# Mutating an antibody Fv against a DUF1918 domain-containing protein

The target was a DUF1918 domain-containing protein from Actinomycetes, possibly a single domain of it: MKAQPGDWLIVERGDVDHHARRGRIEEVRGPDGTPPFVVQWSDSDHTVLVAPGPDAHVLTEAEATKSR

The starting Fv, with its heavy chain (HC) and light chain (LC) each numbered sequentially: VH: QVQLVQSGAEVKKPGASVKVSCKASGYTFTYSFINWVRQAPGQGLEWMGLIYPKYGYTNYAQKLQGRVTMTTDTSTSTAYMELRSLRSDDTAVYYCARGFYTPYSDYWGQGTLVTVSS VL: DIQMTQSPSSLSASVGDRVTITCKASQNIRSVLGWYQQKPGKAPKRLIYSADYLSSGVPSRFSGSGSGTEFTLTISNLQPEDFATYYCQQTYSTSFTFGQGTKLEIK

In silico complex, binder last:
């Protein structure tokens, strides 16, 4: 999984404490575009460092606009 | 059930190294952060660093840069923290803790006392 | 590094009281703050994440609030098991610093 700032993190399913979510990737903290990511969730004003699970994927800004 | 089980207490001399293990069970090891946190006797909590096993990403407290190495063995779901060039002020209880999706430590190991004395 | 300053360093209270513990960050950390409880000889326990989200299994008498640089942990209807040391931690920057701790003692 790779991303750049401005891409979107899409979480399809959460665990018992989390729901399906999407968020803007503000920073990439791993090398060569790899996780972890700093994410601003769209359903809150919260920003958090995220270790994406197997139920997550990345969309570019263009892809997220087209798939809306 | 999520569990983190740490290796036993150790006594070391100044200048030696210590490697503390943390065996995880009850969740998918590679998709969570592992934090390492220590607490000197009578003192507060000190964050030492974290590792993200899936990508091998590590981030160490600036104070410990050059003296600490965090690794994992995904085949045994075990995290390791090695602290080198030990000093007496490294005497502490060392904790591992899981950060599920985020670095907020939700499950903690029982702690490992490391004593550094002449 | 971002410094986290807790106040007070200690306080005494009675069962049934409402207490407030404050954590100040040296710079804006948005809402990226956790609260932890620790009893002597035990590992810490997470109470609150993302400033105001209650962890599973934590009693509703605990609540968190704040954003930016100032955060509070409030314990209502204080119970005997709540006498402990409380720590805040920011996980916003690249170094995830704890506050110095607040010891809550029985009066």
């Amino acid at each position: 999984m790779k991303a750049q700032p401005g891409d979107w993190l899409i979480v399809e399913r959460g665990d018992v404490d989390h729901h399906a979510r999407r968020g803007r990737i503000e920073e990439v903290r791993g090398p060569d575009g790899t996780p972890p990511f700093v994410v601003q969730w769209s359903d809150s004003d919260h920003t958090v460092l995220v270790a994406p699970g197997p139920d997550a994927h990345v969309l570019t800004e263009a892809e997220a606009t087209k798939s809306r | 059930q999520v569990q983190l089980v740490q290796s036993g207490a150790e006594v070391k001399k100044p200048g030696a190294s210590v490697k503390v293990s943390c065996k995880a069970s009850g969740y998918t090891f590679t998709y969570s952060f592992i934090n390492w946190v220590r607490q000197a006797p009578g003192q507060g909590l000190e964050w030492m660093g974290l590792i993200y096993p899936k990508y091998g990403y590590t981030n160490y407290a600036q104070k410990l840069q050059g003296r600490v190495t965090m690794t994992t063995d995904t085949s045994t779901s075990t995290a390791y923290m090695e602290l080198r060039s030990l000093r007496s002020d490294d005497t502490a209880v060392y904790y591992c803790a899981r950060g599920f999706y985020t670095p907020y430590s939700d499950y903690w190991g029982q702690g490992t006392l490391v004593t550094v004395s002449s | 590094d971002i410094q986290m300053t807790q106040s007070p360093s200690s306080l005494s209270a009675s069962v049934g009281d409402r207490v407030t513990i404050t954590c100040k960050a040296s710079q804006n950390i948005r809402s990226v703050l956790g609260w932890y409880q620790q009893k002597p000889g035990k590992a810490p326990k997470r109470l609150i994440y993302s400033a105001d989200y209650l962890s599973s299994g934590v009693p509703s008498r605990f609540s968190g609030s704040g954003s930016g640089t100032e955060f509070t942990l409030t314990i209502s209807n204080l119970q005997p098991e709540d006498f402990a040391t409380y720590y805040c931690q920011q996980t916003y920057s690249t170094s995830f610093t704890f506050g110095q701790g607040t010891k809550l003692e029985i009066k």

All structures and effects on binding described here were computed predictions, and none was measured.

## The heavy-chain loops and their light-chain neighbours

Round 1 tried HC Y55R in CDR-H2, where the tyrosine lay against target T34 and P35 and hydrogen-bonded to the backbone of target M1. The mutation was predicted to be very harmful. The complex could no longer be placed reliably, so the arginine's contacts were unknown. A flexible, charged side chain was probably a poor substitute for a ring resting on proline.

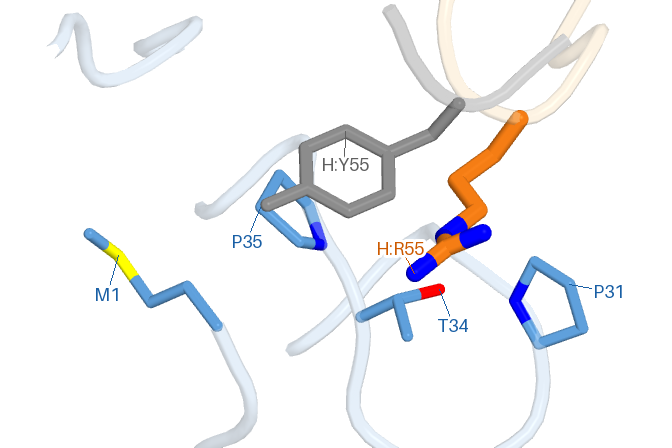
HC Y55R, with the old side chain in gray, the new one in orange, and target M1, P31, T34 and P35 in blue. The close-ups each come from a single predicted structure, whose polar contacts are dashed; the text goes by what most predictions agree on, which may be fewer bonds.

Round 2 combined HC Y31F/LC S50H. The CDR-H1 tyrosine rested on target G53 and P54, and the CDR-L2 serine on target H46. The pair was predicted to be harmless but no improvement, and the baseline stayed. HC F31 kept the same packing, while LC H50 touched target H46 and V48 and hydrogen-bonded to the backbone of target D17. HC Y101 gained contacts with target P52 and G53, but HC Y57 left target G30 and LC Y92 lost its backbone hydrogen bond to target R29. Gains and losses may have cancelled.

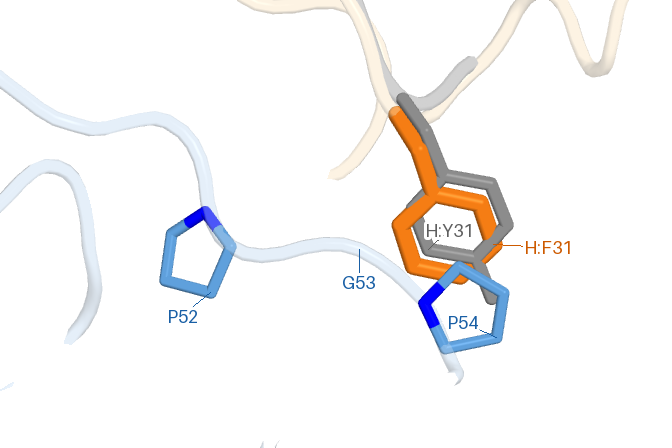
HC Y31F beside target P52, G53 and P54.

Round 3 tested HC Y101F/LC S50H/LC S95D. HC Y101 in CDR-H3 made a backbone-to-backbone hydrogen bond with target A51, LC S50 touched target H46, and LC S95 in CDR-L3 had no lasting contact. This set was predicted to be helpful and became the baseline. HC F101 kept the backbone bond and settled against target V11, W41, V50, A51 and P52. LC H50 covered target H46 and V48, LC D95 stayed clear, and LC Y92 again lost its bond to target R29. Removing the tyrosine hydroxyl may have suited the nonpolar patch, although none of the three mutations was tested alone.

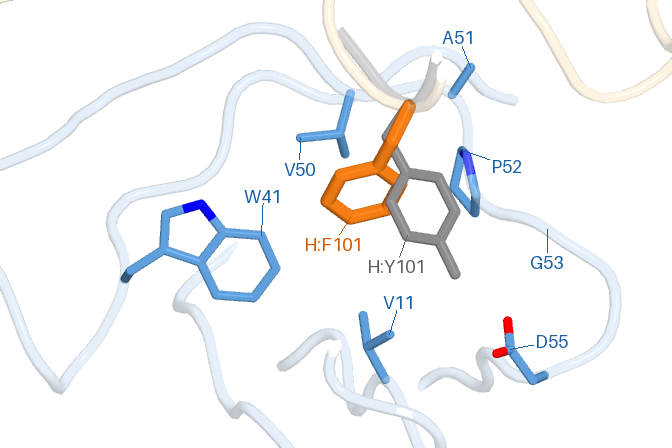
HC Y101F among target V11, W41, V50, A51 and P52.

## The light chain around target H46, and CDR-H1

Round 4 introduced LC S31T/Y53D. LC S31 in CDR-L1 only grazed target H46, while LC Y53 in CDR-L2 packed against it. The prediction was that the pair helped, and both were carried forward. LC T31 now hydrogen-bonded to the histidine, LC D53 only brushed it, and LC Y92 regained its backbone bond to target R29. A polar contact may have served this histidine better than an aromatic neighbour, but the credit could not be divided.

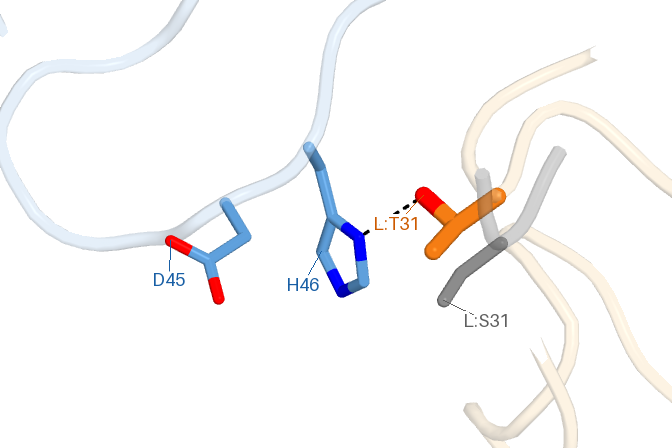
LC S31T next to target D45 and H46.

Round 5 took HC Y31F alone, at the ring covering target G53 and P54. It was predicted to make no real difference and was not kept. Phenylalanine covered the same two residues, which suggested that the hydroxyl contributed little.

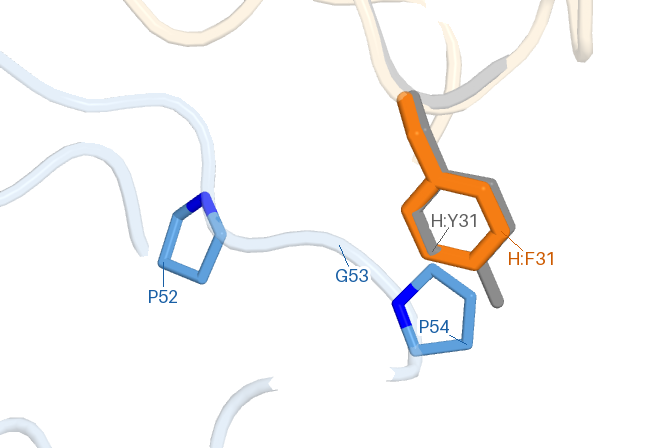
HC Y31F with target residues P52 through P54.

In round 6, LC D53T replaced the aspartate at the fringe of target H46. The swap was predicted to be harmless, without a gain, so aspartate stayed. Threonine made equally slight contact, and the hydrogen bond from LC T31 to target H46 disappeared. Apparently neither the negative charge nor that bond was essential, which argued against crediting round 4 to the bond alone.

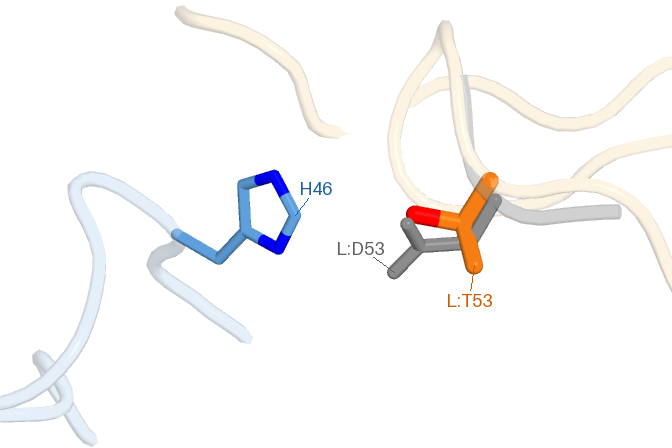
LC D53T near target H46.

## CDR-L3 and CDR-L1 facing target R29, T47 and L49

Round 7 tried LC S93D, at a serine whose backbone hydrogen-bonded to target R29. The predicted effect was neutral, leaving the baseline unchanged. Aspartate only skimmed the arginine and formed no salt bridge. Placing an opposite charge nearby was evidently not enough to pair the two.

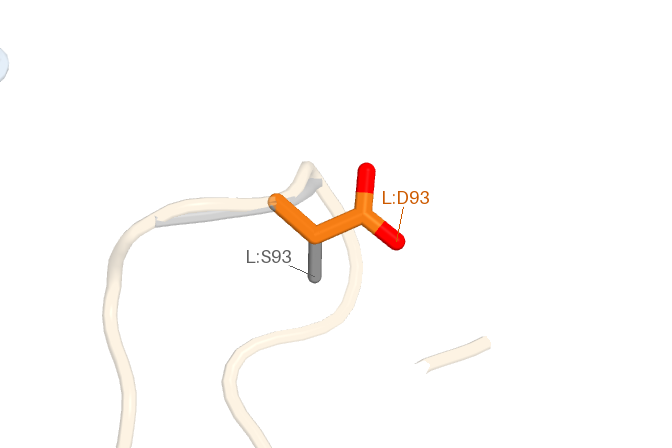
A close-up of LC S93D.

Round 8 moved one position along with LC T94Q, where threonine lightly touched target R29. This was predicted to be harmful and was dropped. Glutamine found no stable partner, although LC F96 packed more closely on target L49. The short, branched threonine may have supported the loop's shape, but the contacts alone did not explain the loss.

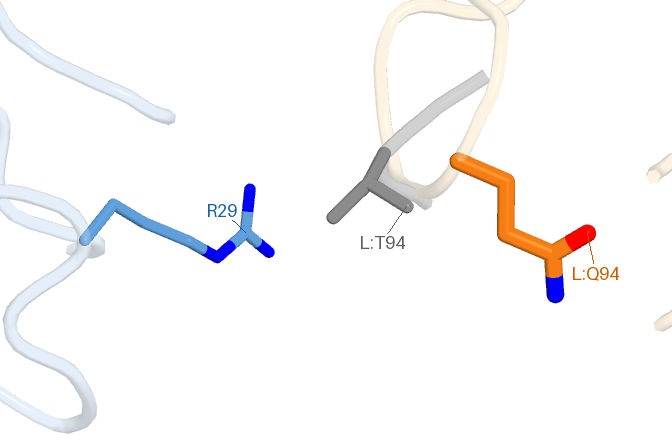
LC T94Q alongside target R29.

Round 9 tested LC F96Y, at a ring that made only marginal contact with target L49 in the baseline. The added hydroxyl was predicted to do harm, and phenylalanine stayed. Tyrosine grazed target R29 and L49, while HC Y57 lost its packing on target G30 and LC Y92 its backbone bond to target R29. Making room for the hydroxyl may have disturbed contacts on both chains.

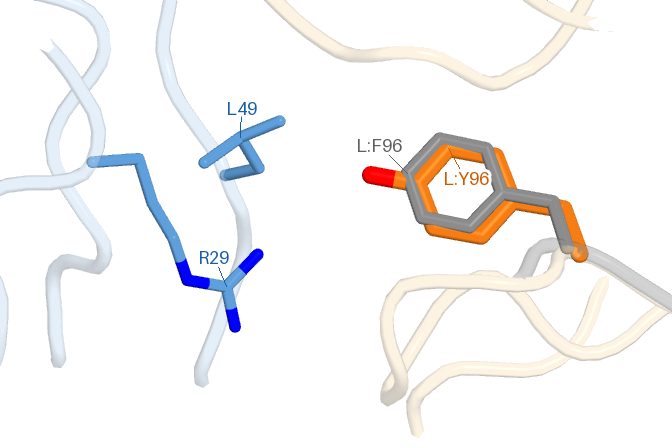
LC F96Y with target R29 and L49.

Round 10 made LC V32G in CDR-L1, removing a side chain that just reached target T47. The mutation was predicted to be helpful and joined the baseline. Glycine had no persistent contact of its own. LC F96 now packed against target L49, while LC R30 stopped packing against target T47. The benefit was probably indirect, perhaps because less bulk let the light chain sit differently on this strand.

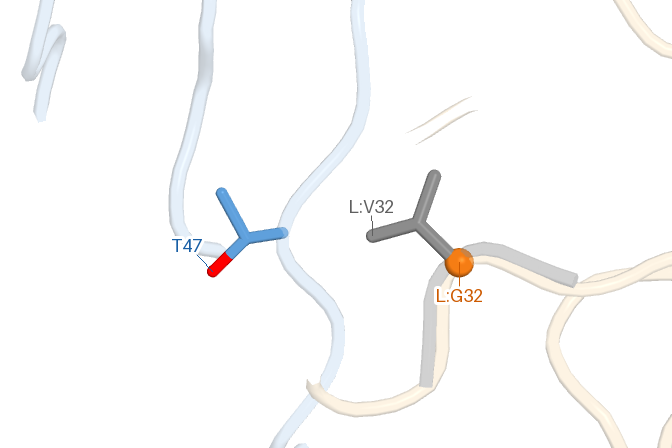
LC V32G beside target T47.

## The heavy-chain loops over the target's prolines and adjoining strand

Round 11 paired HC Y55I/F100K. HC Y55 lay on target T34 and P35 and bonded to the backbone of target M1. HC F100 in CDR-H3 had originally touched target D15 but by now had no steady partner. Together the mutations were predicted to be harmful, and neither was kept. HC K100 formed a salt bridge with target D15, but HC I55 only brushed target G30, P31, T34 and P35, and HC Y52 lost its packing on target P36 and P52. As round 1 had suggested, HC position 55 seemed to need its ring, and the lost packing plausibly outweighed the salt bridge.

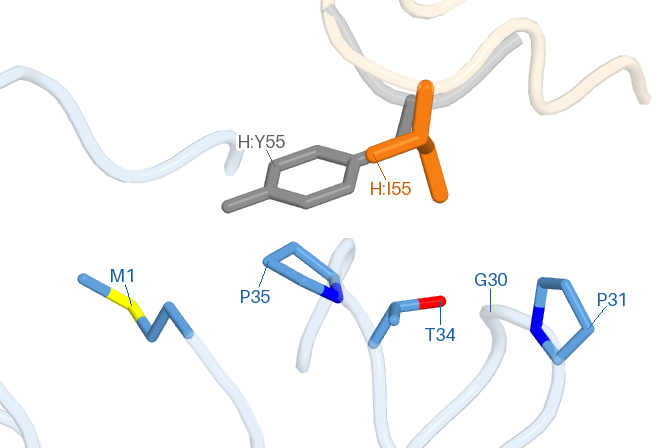
HC Y55I near target M1, G30, P31, T34 and P35.

Round 12 tried HC F100G alone, at the same unengaged phenylalanine. Predicted to be helpful, it became part of the baseline. Glycine made only faint contact with target A51, too little to explain the gain. Removing an idle ring or freeing the backbone may have helped CDR-H3 fit the target.

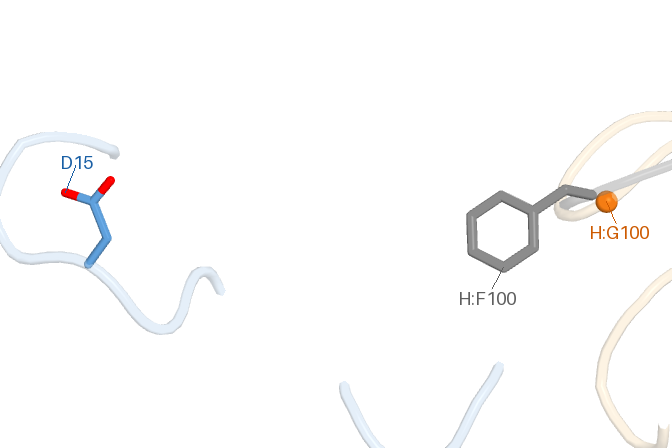
HC F100G shown with target D15.

Round 13 returned to HC Y31F, with the tyrosine still lying over target G53 and P54. On this baseline it was again predicted to be harmless, and was not adopted. The packing was unchanged, consistent with the ring doing the work.

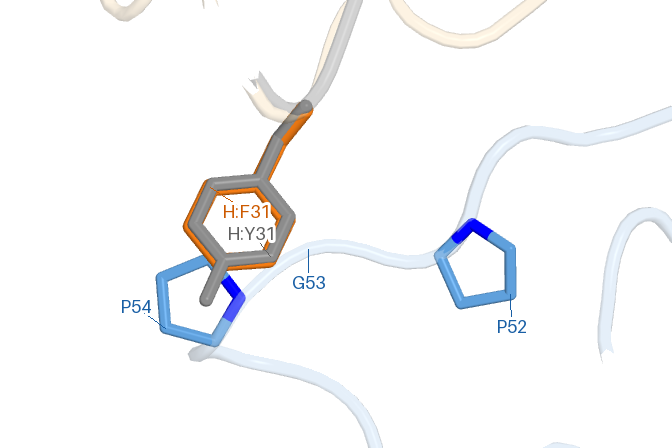
HC Y31F against target P52, G53 and P54.

Round 14 grouped HC Y31F/LC S55D/LC T91V. HC Y31 touched target G53 and P54, whereas LC S55 in CDR-L2 and LC T91 in CDR-L3 had no regular contact. No appreciable change was predicted, so the baseline held. HC F31 kept its partners, and neither light-chain replacement engaged the target, which probably explained the tolerance.

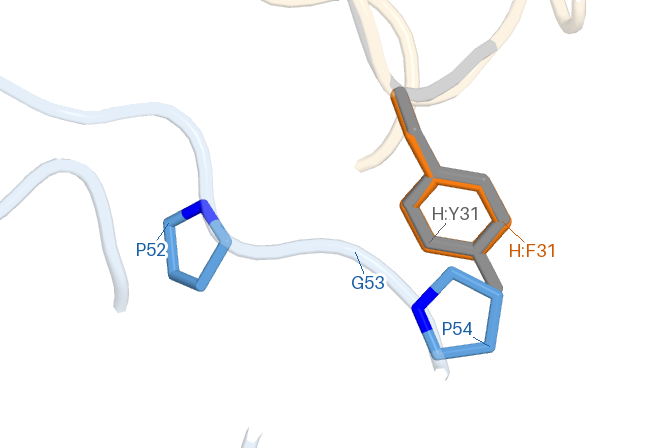
HC Y31F and the target segment from P52 to P54.

Round 15 tested HC Y57I/F101W/T102M. HC Y57 in CDR-H2 spanned target R29, G30 and P36. HC F101 packed against target W41, V50 and A51, with its backbone bonded to the last, and HC T102 sat on target V48. The combination was predicted to be strongly harmful and was discarded. HC I57 touched target P31 and P36 but gave up target R29 and G30. HC W101 kept the backbone bond yet lost its packing on target A51, and HC M102 merely grazed target V48 and L49. The fit seemed poorer at all three sites, so no single mutation could be blamed.

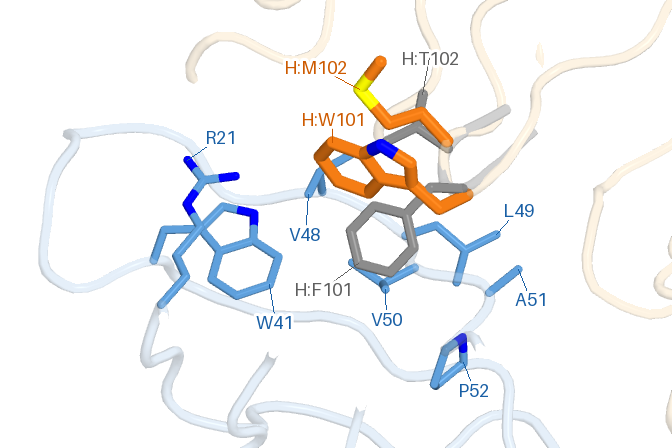
HC F101W/T102M with target R21, W41 and V48 through P52.

In round 16, HC F33Y added a hydroxyl to the CDR-H1 ring nestled among target P36, L49, V50 and A51. The predicted harm was large, and phenylalanine was retained. No trustworthy binding arrangement emerged, so there were no new contacts to read. This nonpolar site probably offered the hydroxyl neither room nor a hydrogen-bond partner.

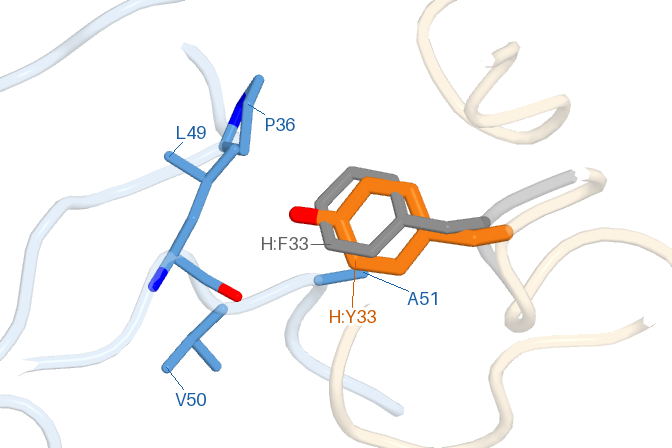
HC F33Y with target P36, L49, V50 and A51.

Round 17 combined HC Y31F/LC T91V, changing the ring on target G53 and P54 and a threonine with no stable target contact. The pair was predicted to be neutral and was left out. Phenylalanine reproduced the packing and valine remained unengaged, so the target presumably met much the same surface.

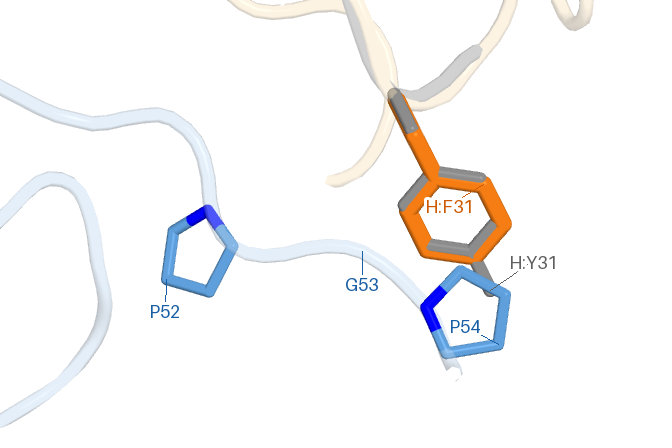
HC Y31F next to target P52, G53 and P54.

Round 18 tried HC F101V, at the residue that packed against target W41, V50 and A51 and shared a backbone hydrogen bond with that alanine. It was predicted to be harmless, though no better, and phenylalanine stayed. Valine kept the backbone bond but lost the packing. The ring therefore looked dispensable, and any contribution from this position in round 3 may have come more from shedding the hydroxyl than from added contact.

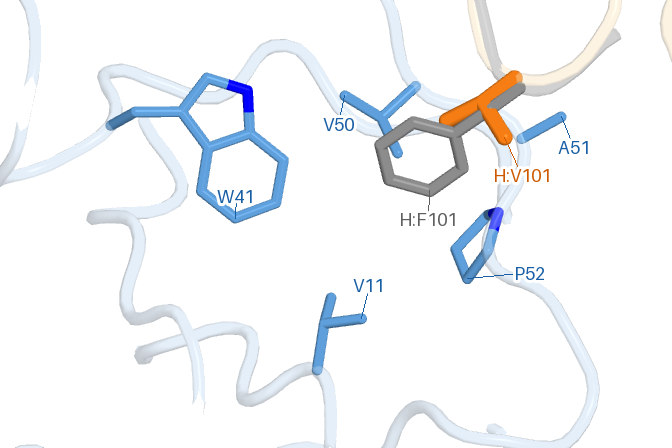
HC F101V among target V11, W41, V50, A51 and P52.

## The whole interface

The best design was the baseline set in round 12, carrying HC F100G/Y101F and LC S31T/V32G/S50H/Y53D/S95D. Together these were predicted to be very helpful relative to the start, and the interface was modelled with confidence.

Its sequence: VH: QVQLVQSGAEVKKPGASVKVSCKASGYTFTYSFINWVRQAPGQGLEWMGLIYPKYGYTNYAQKLQGRVTMTTDTSTSTAYMELRSLRSDDTAVYYCARGGFTPYSDYWGQGTLVTVSS VL: DIQMTQSPSSLSASVGDRVTITCKASQNIRTGLGWYQQKPGKAPKRLIYHADDLSSGVPSRFSGSGSGTEFTLTISNLQPEDFATYYCQQTYSTDFTFGQGTKLEIK

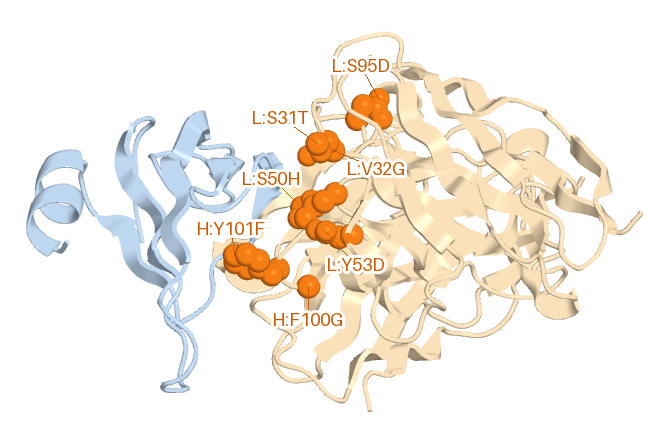
The final complex, with the target in pale blue, the binder in pale orange, and side chains that differ from the start as orange spheres.

The predictions favored heavy-chain aromatic rings over the target's proline-containing loops. HC F33 lay on target P36 and L49 through A51, and needed to stay free of a hydroxyl. HC Y52 covered target P35, P36, A51 and P52 and bonded to the backbone of target P52, though it was never mutated. HC Y55 rested on target T34 and P35, and HC Y57 on target R29, G30 and P36. Every design replacing either ring fared worse, although HC Y57 was changed only alongside other residues. At HC position 31, tyrosine and phenylalanine served equally well.

In CDR-H3, the predictions favored glycine at HC position 100 and a nonpolar residue, phenylalanine or valine, at HC position 101, with its backbone bonded to target A51. HC T102 and P103 continued the contact along target V48 and L49.

The favored light-chain surface was more polar. LC R30 formed a salt bridge with target E26 and a hydrogen bond to target T47, LC T31 and H50 met target H46, and LC T94 packed against target R29. Glycine was preferred to valine at LC position 32.

The changes to avoid, by these predictions, were adding a hydroxyl at HC F33 or LC F96, giving up the CDR-H2 rings, and putting glutamine at LC position 94. New charges offered no clear benefit of their own, whereas both single mutations predicted to help removed side chains that made little or no contact with the target.